# Tuning a minibinder against a Thermomonas DUF3592 protein

The binder covers a long N-terminal helix and an exposed β-strand edge on its target, a DUF3592 domain-containing protein from Thermomonas. The 90-residue minibinder lays two helices along the target's helix and pairs its C-terminal strand with that edge.

Target: MLSWIRKWLYALAMLGGLIIAAWWAMQQTSSYTRLEALIQRHPVVADEVGQVSSIRLPFFGYGVDVTDGRMDPNFRVRVVGSKGEGVVRADFVDGAIADAILITPGGHAIPLVIPR

Starting binder: NPNEEENNNSTKDVLFIINVIKKFLIVFAEAIIKVEAEEIEEEEEEEEEEEEEEELEVIIEMLELTELILKALDLLEKIMKKAKKLRIFF

Co-folded model of the target and the binder:
């Protein structure tokens, strides 16, 4: 009886640890670092949210796109600034941001032109 | 034919994440086993054989769960390498 409860507690701790490990690992990638840099510097982001004060990756704000064996991360990050907030969705190809949009609280999707 | 090796930074990023998850599973399972093994030693000293058997059961089931998850991750990696187009959300 105590063994049954202990097994479930270990399983829940394992699940929680897996979620935290994946979330932490995603933020260590060069892809994520490049996305943060884009958000900090992009003029459209500055126009919509003002001076960026935080960029947060939700625990389930990422994924993987697979095309012919190539694996590319994708992210959905929350951005809070001095005059507003939003969500930036970004897709990658070969370590470069291929597509990014800013989603405002009103549901408007604003494309982010990616600088070369 | 190109090799099966990953040759871009994005793919290396994804494989890094899979390896972190695998390492966490191994370290976490080892921690559980250590805790339960120490309790078994205490219960042998106190002659509590019924609780000893329950802790052995926990160890075995956690090892089986860990092995199952590791096998599932290996299968996922194989599927991702063969897929023409697939999108996975976590």
């Amino acid at each position: 009886m105590l063994s049954w409860i202990r097994k479930w507690l270990y399983a829940l701790a394992m699940l929680g640890g897996l979620i935290i490990a994946a979330w932490w690992a995603m933020q260590q990638t060069s892809s994520y670092t490049r996305l943060e840099a884009l958000i900090q510097r992009h003029p459209v982001v500055a126009d919509e949210v003002g001076q960026v004060s935080s960029i947060r990756l939700p625990f389930f704000g990422y994924g993987v796109d697979v095309t012919d064996g190539r694996m590319d991360p994708n992210f959905r990050v929350r951005v809070v600034g001095s005059k507003g907030e939003g969500v930036v969705r970004a897709d990658f190809v070969d370590g470069a941001i291929a597509d990014a949009i800013l989603i405002t609280p009103g549901g408007h999707a604003i494309p982010l032109v990616i600088p070369r | 034919n190109p090799n099966e090796e990953e040759n871009n930074n994005s793919t290396k990023d994804v494989l890094f994440i899979i390896n972190v998850i695998k390492k966490f599973l191994i370290v976490f399972a080892e921690a559980i086993i250590k805790v339960e093994a120490e309790e078994i030693e205490e219960e042998e000293e106190e002659e509590e054989e019924e609780e000893e058997e329950e802790e052995l059961e926990v160890i075995i089931e956690m090892l089986e769960l860990t092995e199952l998850i590791l096998k599932a991750l290996d299968l996922l990696e194989k599927i991702m390498k063969k897929a023409k187009k697939l999108r996975i959300f976590f």

All structures here are computed, and effects on binding are inferred from those models rather than measured. Each round mutates the parent, meaning the best binder so far.

## Helix 1 and the strand edge

Round 1, V14L+M62Y+R87K, is predicted to be deleterious. Binder Leu14 trades target Val64 for Val66 and Gly69, the new tyrosine misses target Lys7, and binder Lys87 lacks the arginine's salt bridges to target Asp65 and Asp91. Binder Thr11 also lets go of target Met71, so the blame is hard to place.

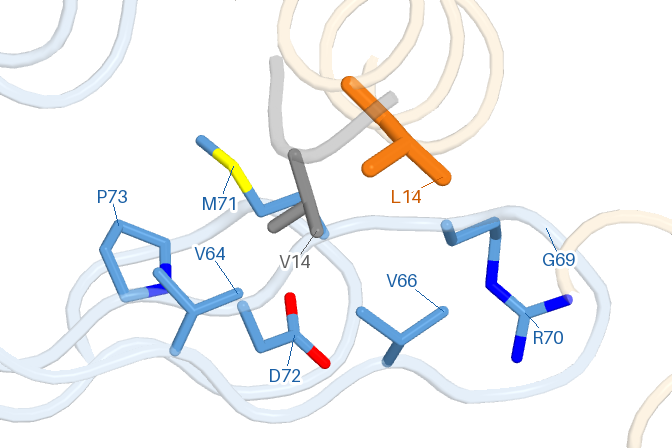
V14L near target Val64, Val66 and Met71, with the old side chain gray, the new one orange and target residues blue. Each close-up shows one of several predicted models, with close polar atoms joined by dashes; the text follows the consensus of the predictions, so the two can differ.

In round 2, D13E+F28H+F89Y is predicted to be strongly deleterious, leaving no reliable docking. The parent's Asp13 hydrogen-bonds to target Ser30 and Ser31, its Phe28 rests on target Ala13 and Met14, and its Phe89 only grazes the sheet. Polar histidine may suit that greasy helix patch poorly.

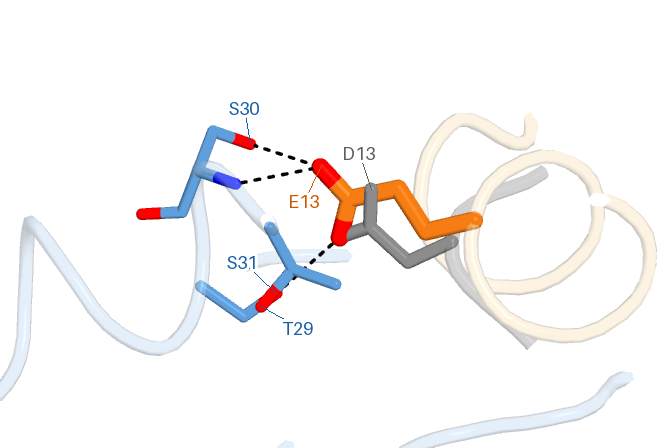
D13E beside target Thr29, Ser30 and Ser31.

L25Q+V58I, in round 3, is also predicted to be strongly deleterious, and the binding mode becomes uncertain. Binder Leu25 normally covers target Met14 and Leu18, where glutamine would bury an unpaired amide. Isoleucine adds bulk where binder Val58 meets target Lys7 and Tyr10.

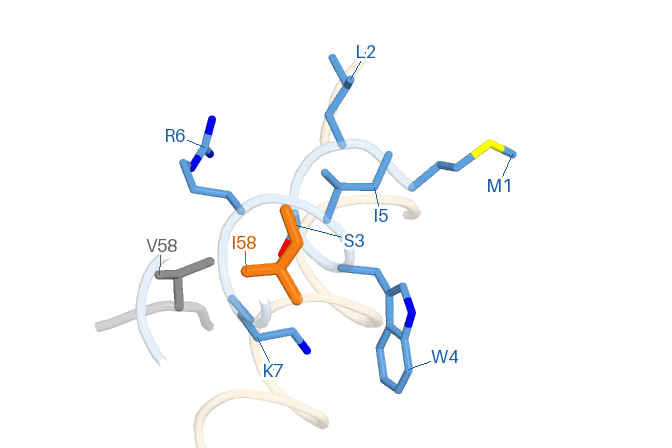
V58I, overlaid on the parent's pose, near target Ser3, Arg6 and Lys7.

Round 4 brings A83I+F89Y, predicted to be highly deleterious. Yet binder Ile83 keeps its backbone hydrogen bond to target Asp68 and adds packing on Val66, while binder Tyr89 reaches target Arg76. These contacts do not explain the drop.

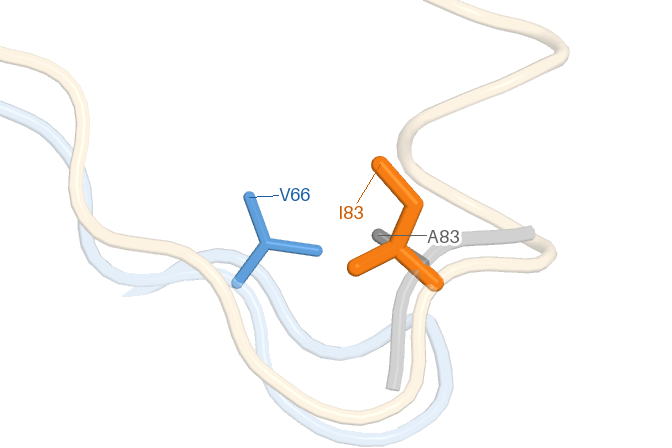
A83I next to target Val66.

For round 5, S10Y+D13T is predicted to be severely deleterious, with no trustworthy complex. The parent's Ser10 hydrogen-bonds to target Asp72 and Gly95, in a spot that may be too tight for a ring. Binder Thr13 may also fall short of target Ser30 and Ser31.

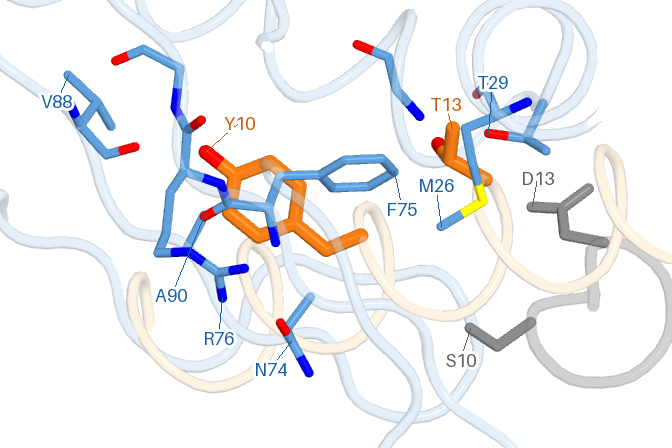
S10Y+D13T, overlaid on the parent's pose, near target Met26, Thr29, Tyr32 and Asn74.

E6L+K85Y+F90E, round 6, is predicted to be strongly deleterious, and the model cannot place the binder with confidence. The parent's Glu6 and Lys85 contribute little contact, but its Phe90 lies across target Tyr62, Gly63 and Val64. A charge on that nonpolar surface is the likeliest problem.

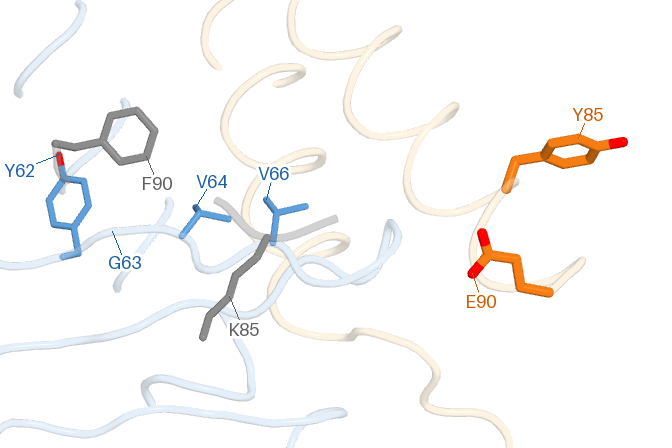
F90E and K85Y, overlaid on the parent's pose, along target Tyr62 to Val66.

## Around the target's long helix

Round 7, F28I+E36R, is predicted to be deleterious. Binder Ile28 leaves target Ala13 and Met14 for Tyr10. The parent's Glu36 forms a salt bridge with target Arg6 and a hydrogen bond with Tyr10, whereas arginine holds neither, plausibly because like charges repel.

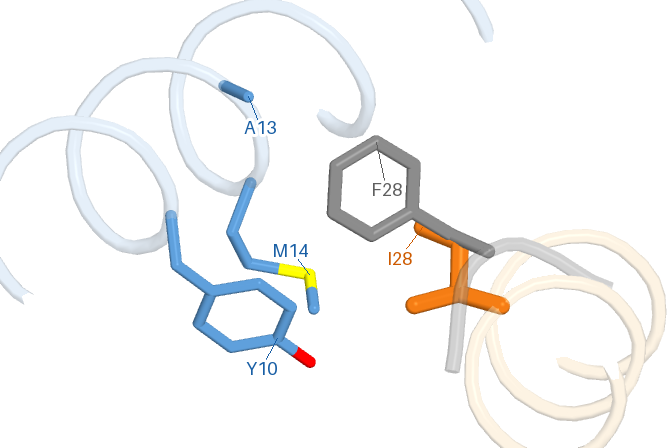
F28I among target Tyr10, Ala13 and Met14.

In round 8, M62E+K81D+A83N is predicted to be highly deleterious and gives no dependable pose. Glutamate replaces the binder methionine that packs against target Lys7 and Tyr10, probably costing hydrophobic cover. The other mutations could disturb the binder's turn beside target Asp68, where added negative charge may be unwelcome.

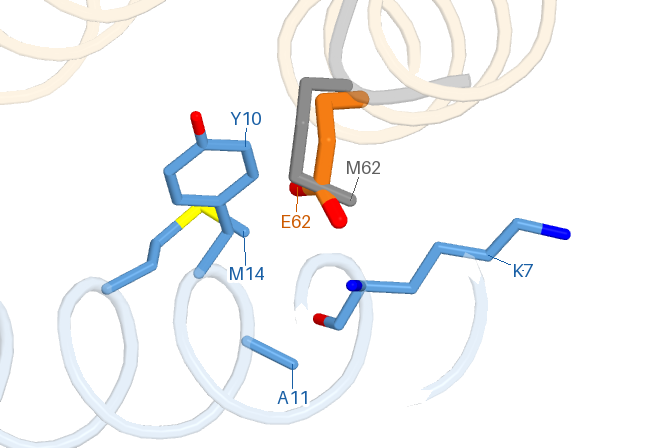
M62E facing target Lys7, Tyr10, Ala11 and Met14.

Round 9's S10I+F16L is predicted to be strongly deleterious. Binder Ile10 exchanges serine's hydrogen bonds for packing on target Met71, while binder Thr11 loses its backbone pairing with that methionine. Binder Leu16 keeps target Gln28 but misses Ala25. Bulk at position 10 again looks suspect.

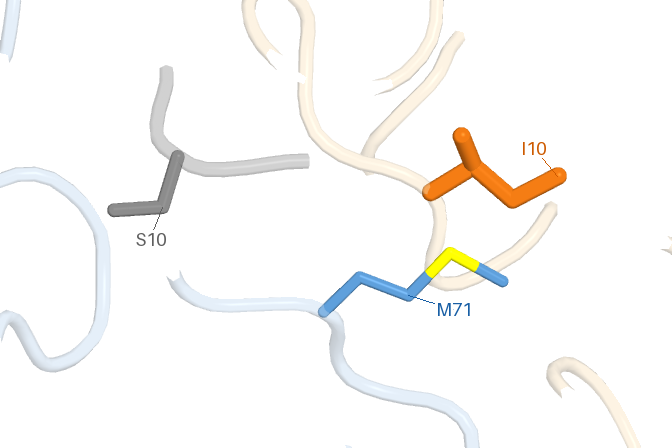
S10I beside target Met71, with the parent overlaid on the new pose.

F28L+E57D+F89H, in round 10, is predicted to be severely deleterious, leaving the docking unresolved. Leucine offers target Ala13 and Met14 less surface than phenylalanine, and binder Asp57 may be too short to retain the salt bridge to target Lys7. Histidine replaces a ring that makes only marginal contact.

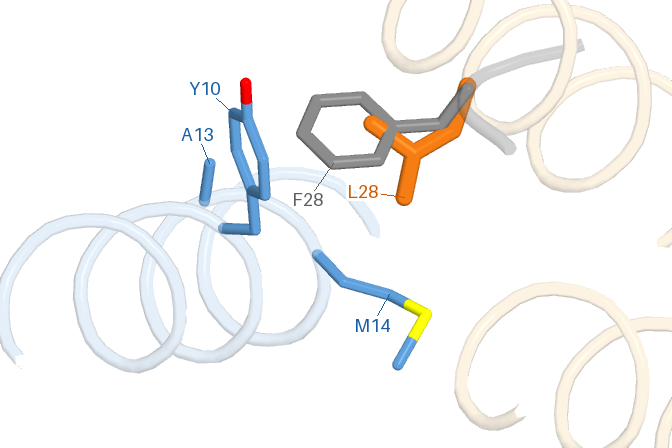
F28L near target Tyr10, Ala13 and Met14.

Round 11, K23R+E38K, is predicted to be neutral. Neither binder position holds a lasting target contact before or after, which probably explains why even a charge reversal is tolerated. The parent stays.

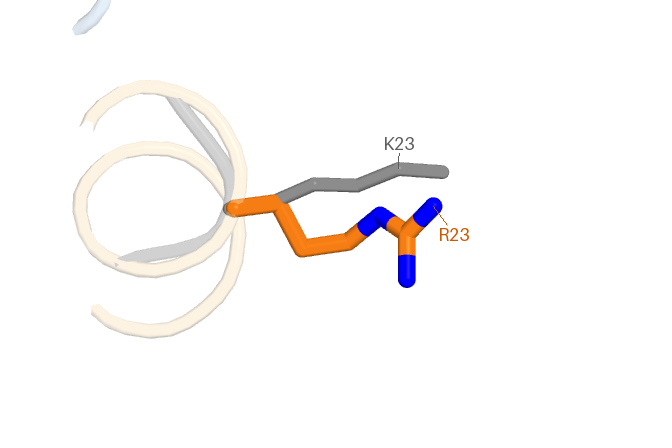
K23R, with no target residue close enough to draw.

With F28I+E54L+I88V, round 12 is predicted to be strongly deleterious. Binder Ile28 keeps target Met14 but not Ala13, binder Leu54 leaves target Ser3, and binder Val88 preserves strand pairing with target Val64. Binder Glu36, though unmutated, loses target Arg6 and Tyr10, suggesting that the helices settle differently.

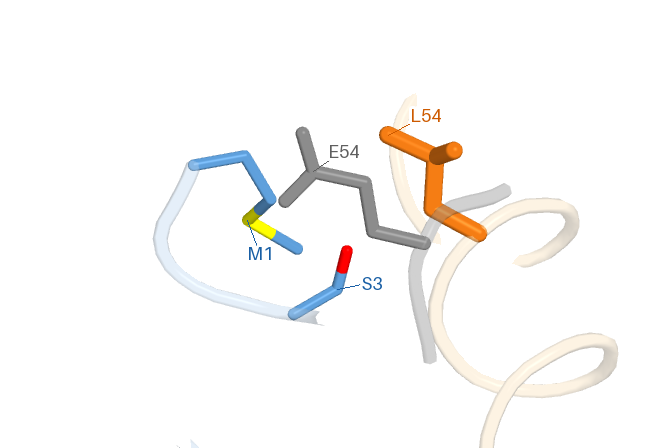
E54L near target Met1 and Ser3.

## The start of helix 1 and the sheet junction

Round 13, S10G+D13E, is predicted to be beneficial, and this design becomes the parent. Binder Gly10 gives up serine's hydrogen bonds and just brushes target Met71 and Pro73. Binder Glu13 keeps the bonds to target Ser30 and Ser31 and adds one to the Ser30 backbone. Farther off, binder Leu65 and Ile69 gain target Ala11 and Leu18, respectively. A smaller residue and a longer acid may seat the helices better, though neither is tested alone.

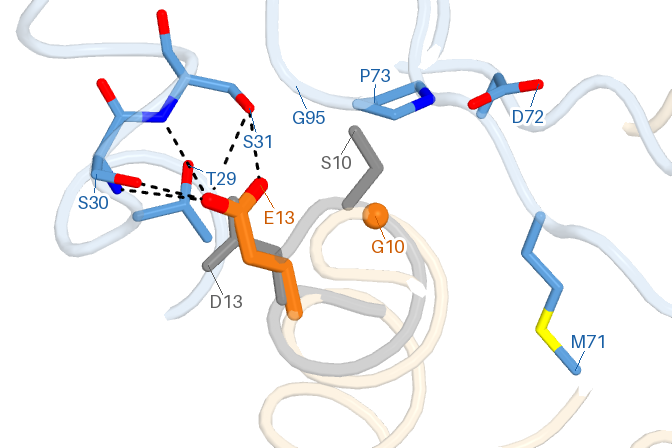
D13E and S10G near target Ser30, Ser31, Met71 and Asp72.

In round 14, E36Q+R87D is predicted to be highly deleterious, with no convincing placement. Binder Gln36 cannot form a salt bridge with target Arg6, and binder Asp87 puts an acid opposite target Asp65. Both mutations undo charge pairs.

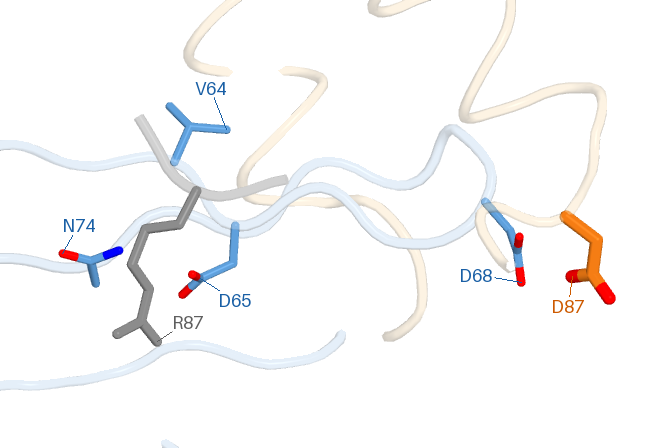
R87D, overlaid on the parent's pose, near target Asp65 and Asn74.

M80L+R87K+F89Y, round 15, is predicted to be neutral and is not kept. Binder Leu80 retains target Met71 but loses Val64 and Val66, and binder Lys87 touches target Asp65 without a salt bridge. Perhaps in compensation, binder Tyr89 adds target Gly63, and binder Phe90 gains a backbone bond to target Gly61.

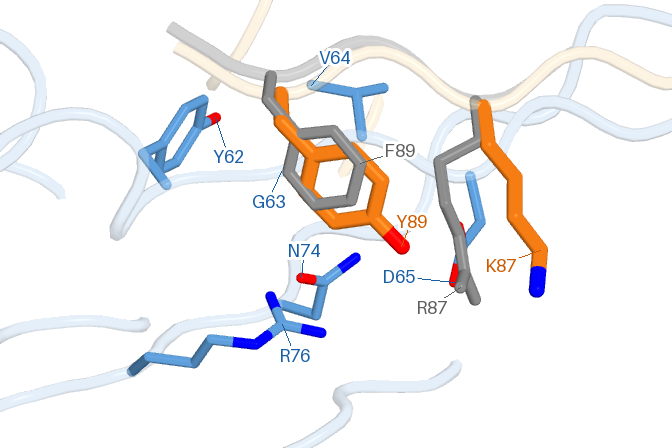
F89Y and R87K near target Gly63, Asp65 and Arg76.

Round 16, V58N+M80W, is predicted to be strongly deleterious, and no clear binding mode emerges. Asparagine puts a polar group where binder Val58 packs on target Ser3, Lys7 and Tyr10. Rigid tryptophan may crowd the space that flexible binder Met80 fills against target Val64, Val66 and Met71.

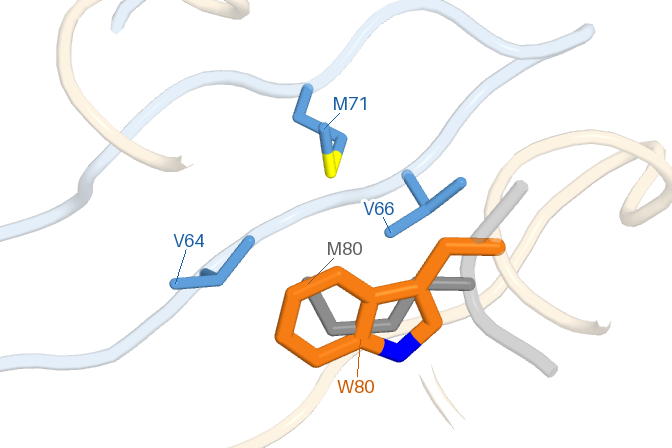
M80W against target Val64, Val66 and Met71.

In round 17, E39I+R87K+F89Y is predicted to be beneficial and gives the new parent. Binder Ile39, like the glutamate, only skims target Arg6. Binder Lys87 again forgoes the salt bridge, and binder Tyr89 leaves target Arg76 for light contacts nearby. The gain may come from closer strand pairing, as binder Leu86 now packs on target Val66 and binder Phe90 bonds to target Gly61. Relative to round 15, either keeping binder Met80 or adding Ile39 could make the difference.

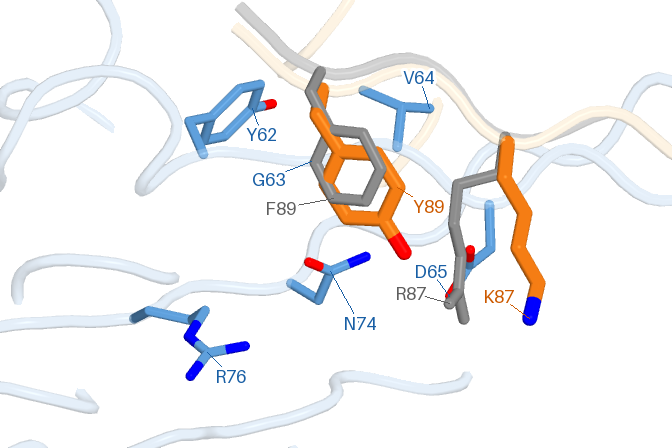
F89Y and R87K beside target Tyr62, Gly63, Asp65 and Asn74.

## Nonpolar packing on helix and strand

Round 18's F28V+L65G is predicted to be severely deleterious. Binder Val28 reaches target Met14 but not Ala13, while binder Gly65 gives up leucine's packing on target Ala11 and Met14 and may weaken its own helix. Binder Ile32 loses target Tyr10, and binder Glu36 loses its bonds to target Arg6 and Tyr10.

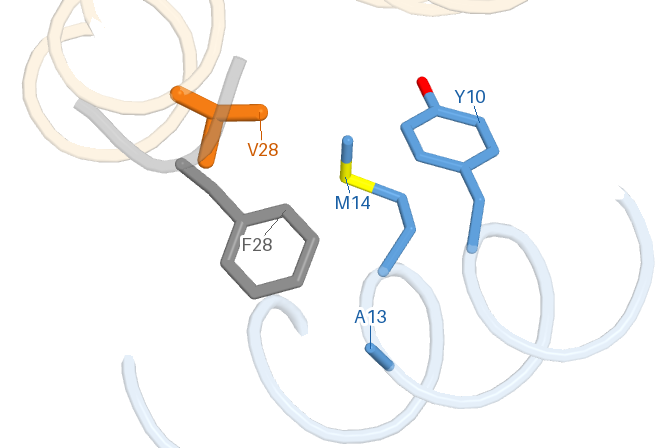
F28V facing target Tyr10, Ala13 and Met14.

E61Q+L86N+F90W, in round 19, is predicted to be strongly deleterious, without a reliable complex. Binder Gln61 cannot keep the salt bridge to target Lys7, and binder Asn86 sets a polar group against target Val66. Tryptophan may be too large where binder Phe90 meets target Met26 and Tyr62.

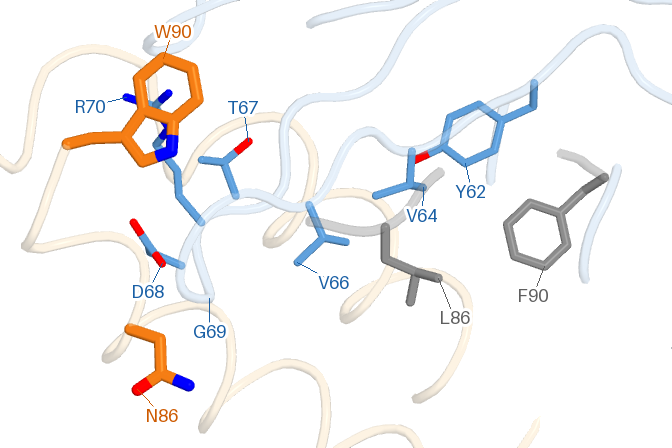
F90W and L86N, overlaid on the parent's pose, near target Tyr62, Val64 and Val66.

## What this target wants

The best design comes from round 17 and carries S10G+D13E+E39I+R87K+F89Y. It is predicted to bind better than the start, with a confidently modelled interface.

Final binder: NPNEEENNNGTKEVLFIINVIKKFLIVFAEAIIKVEAEIIEEEEEEEEEEEEEEELEVIIEMLELTELILKALDLLEKIMKKAKKLKIYF

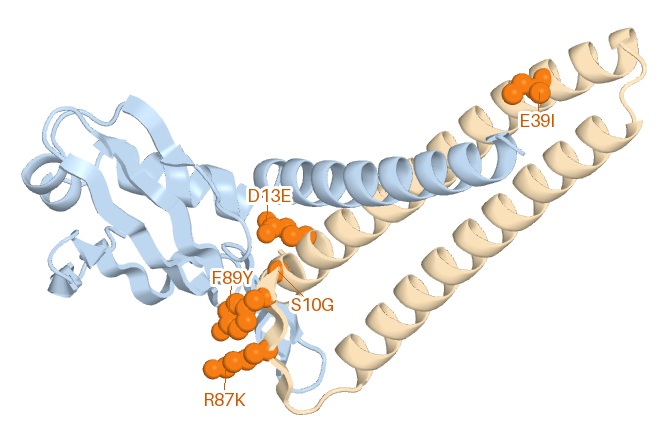
The final complex, with the target pale blue, the binder pale orange and mutated side chains as orange spheres.

Since mutations come in groups, single-position preferences are inferences. Along the target helix, from Tyr10 to Met26, the predictions favor nonpolar cover from binder Ile17, Phe24, Leu25, Phe28, Val58, Met62 and Leu65. Every variant replacing Phe28 fares worse. They also favor acids at binder positions 36 and 61, facing target Arg6 and Lys7, and at 13, facing target Ser30 and Ser31, with a small residue at binder position 10.

At the strand edge, the models favor backbone pairing through binder Leu86, Ile88 and Phe90, with Met80 covering target Val64, Val66 and Met71. Lysine can replace arginine opposite target Asp65. The predictions argue against polar groups on the nonpolar patches, like charges facing each other, hollowing out the helix packing, and tryptophan at binder positions 80 or 90.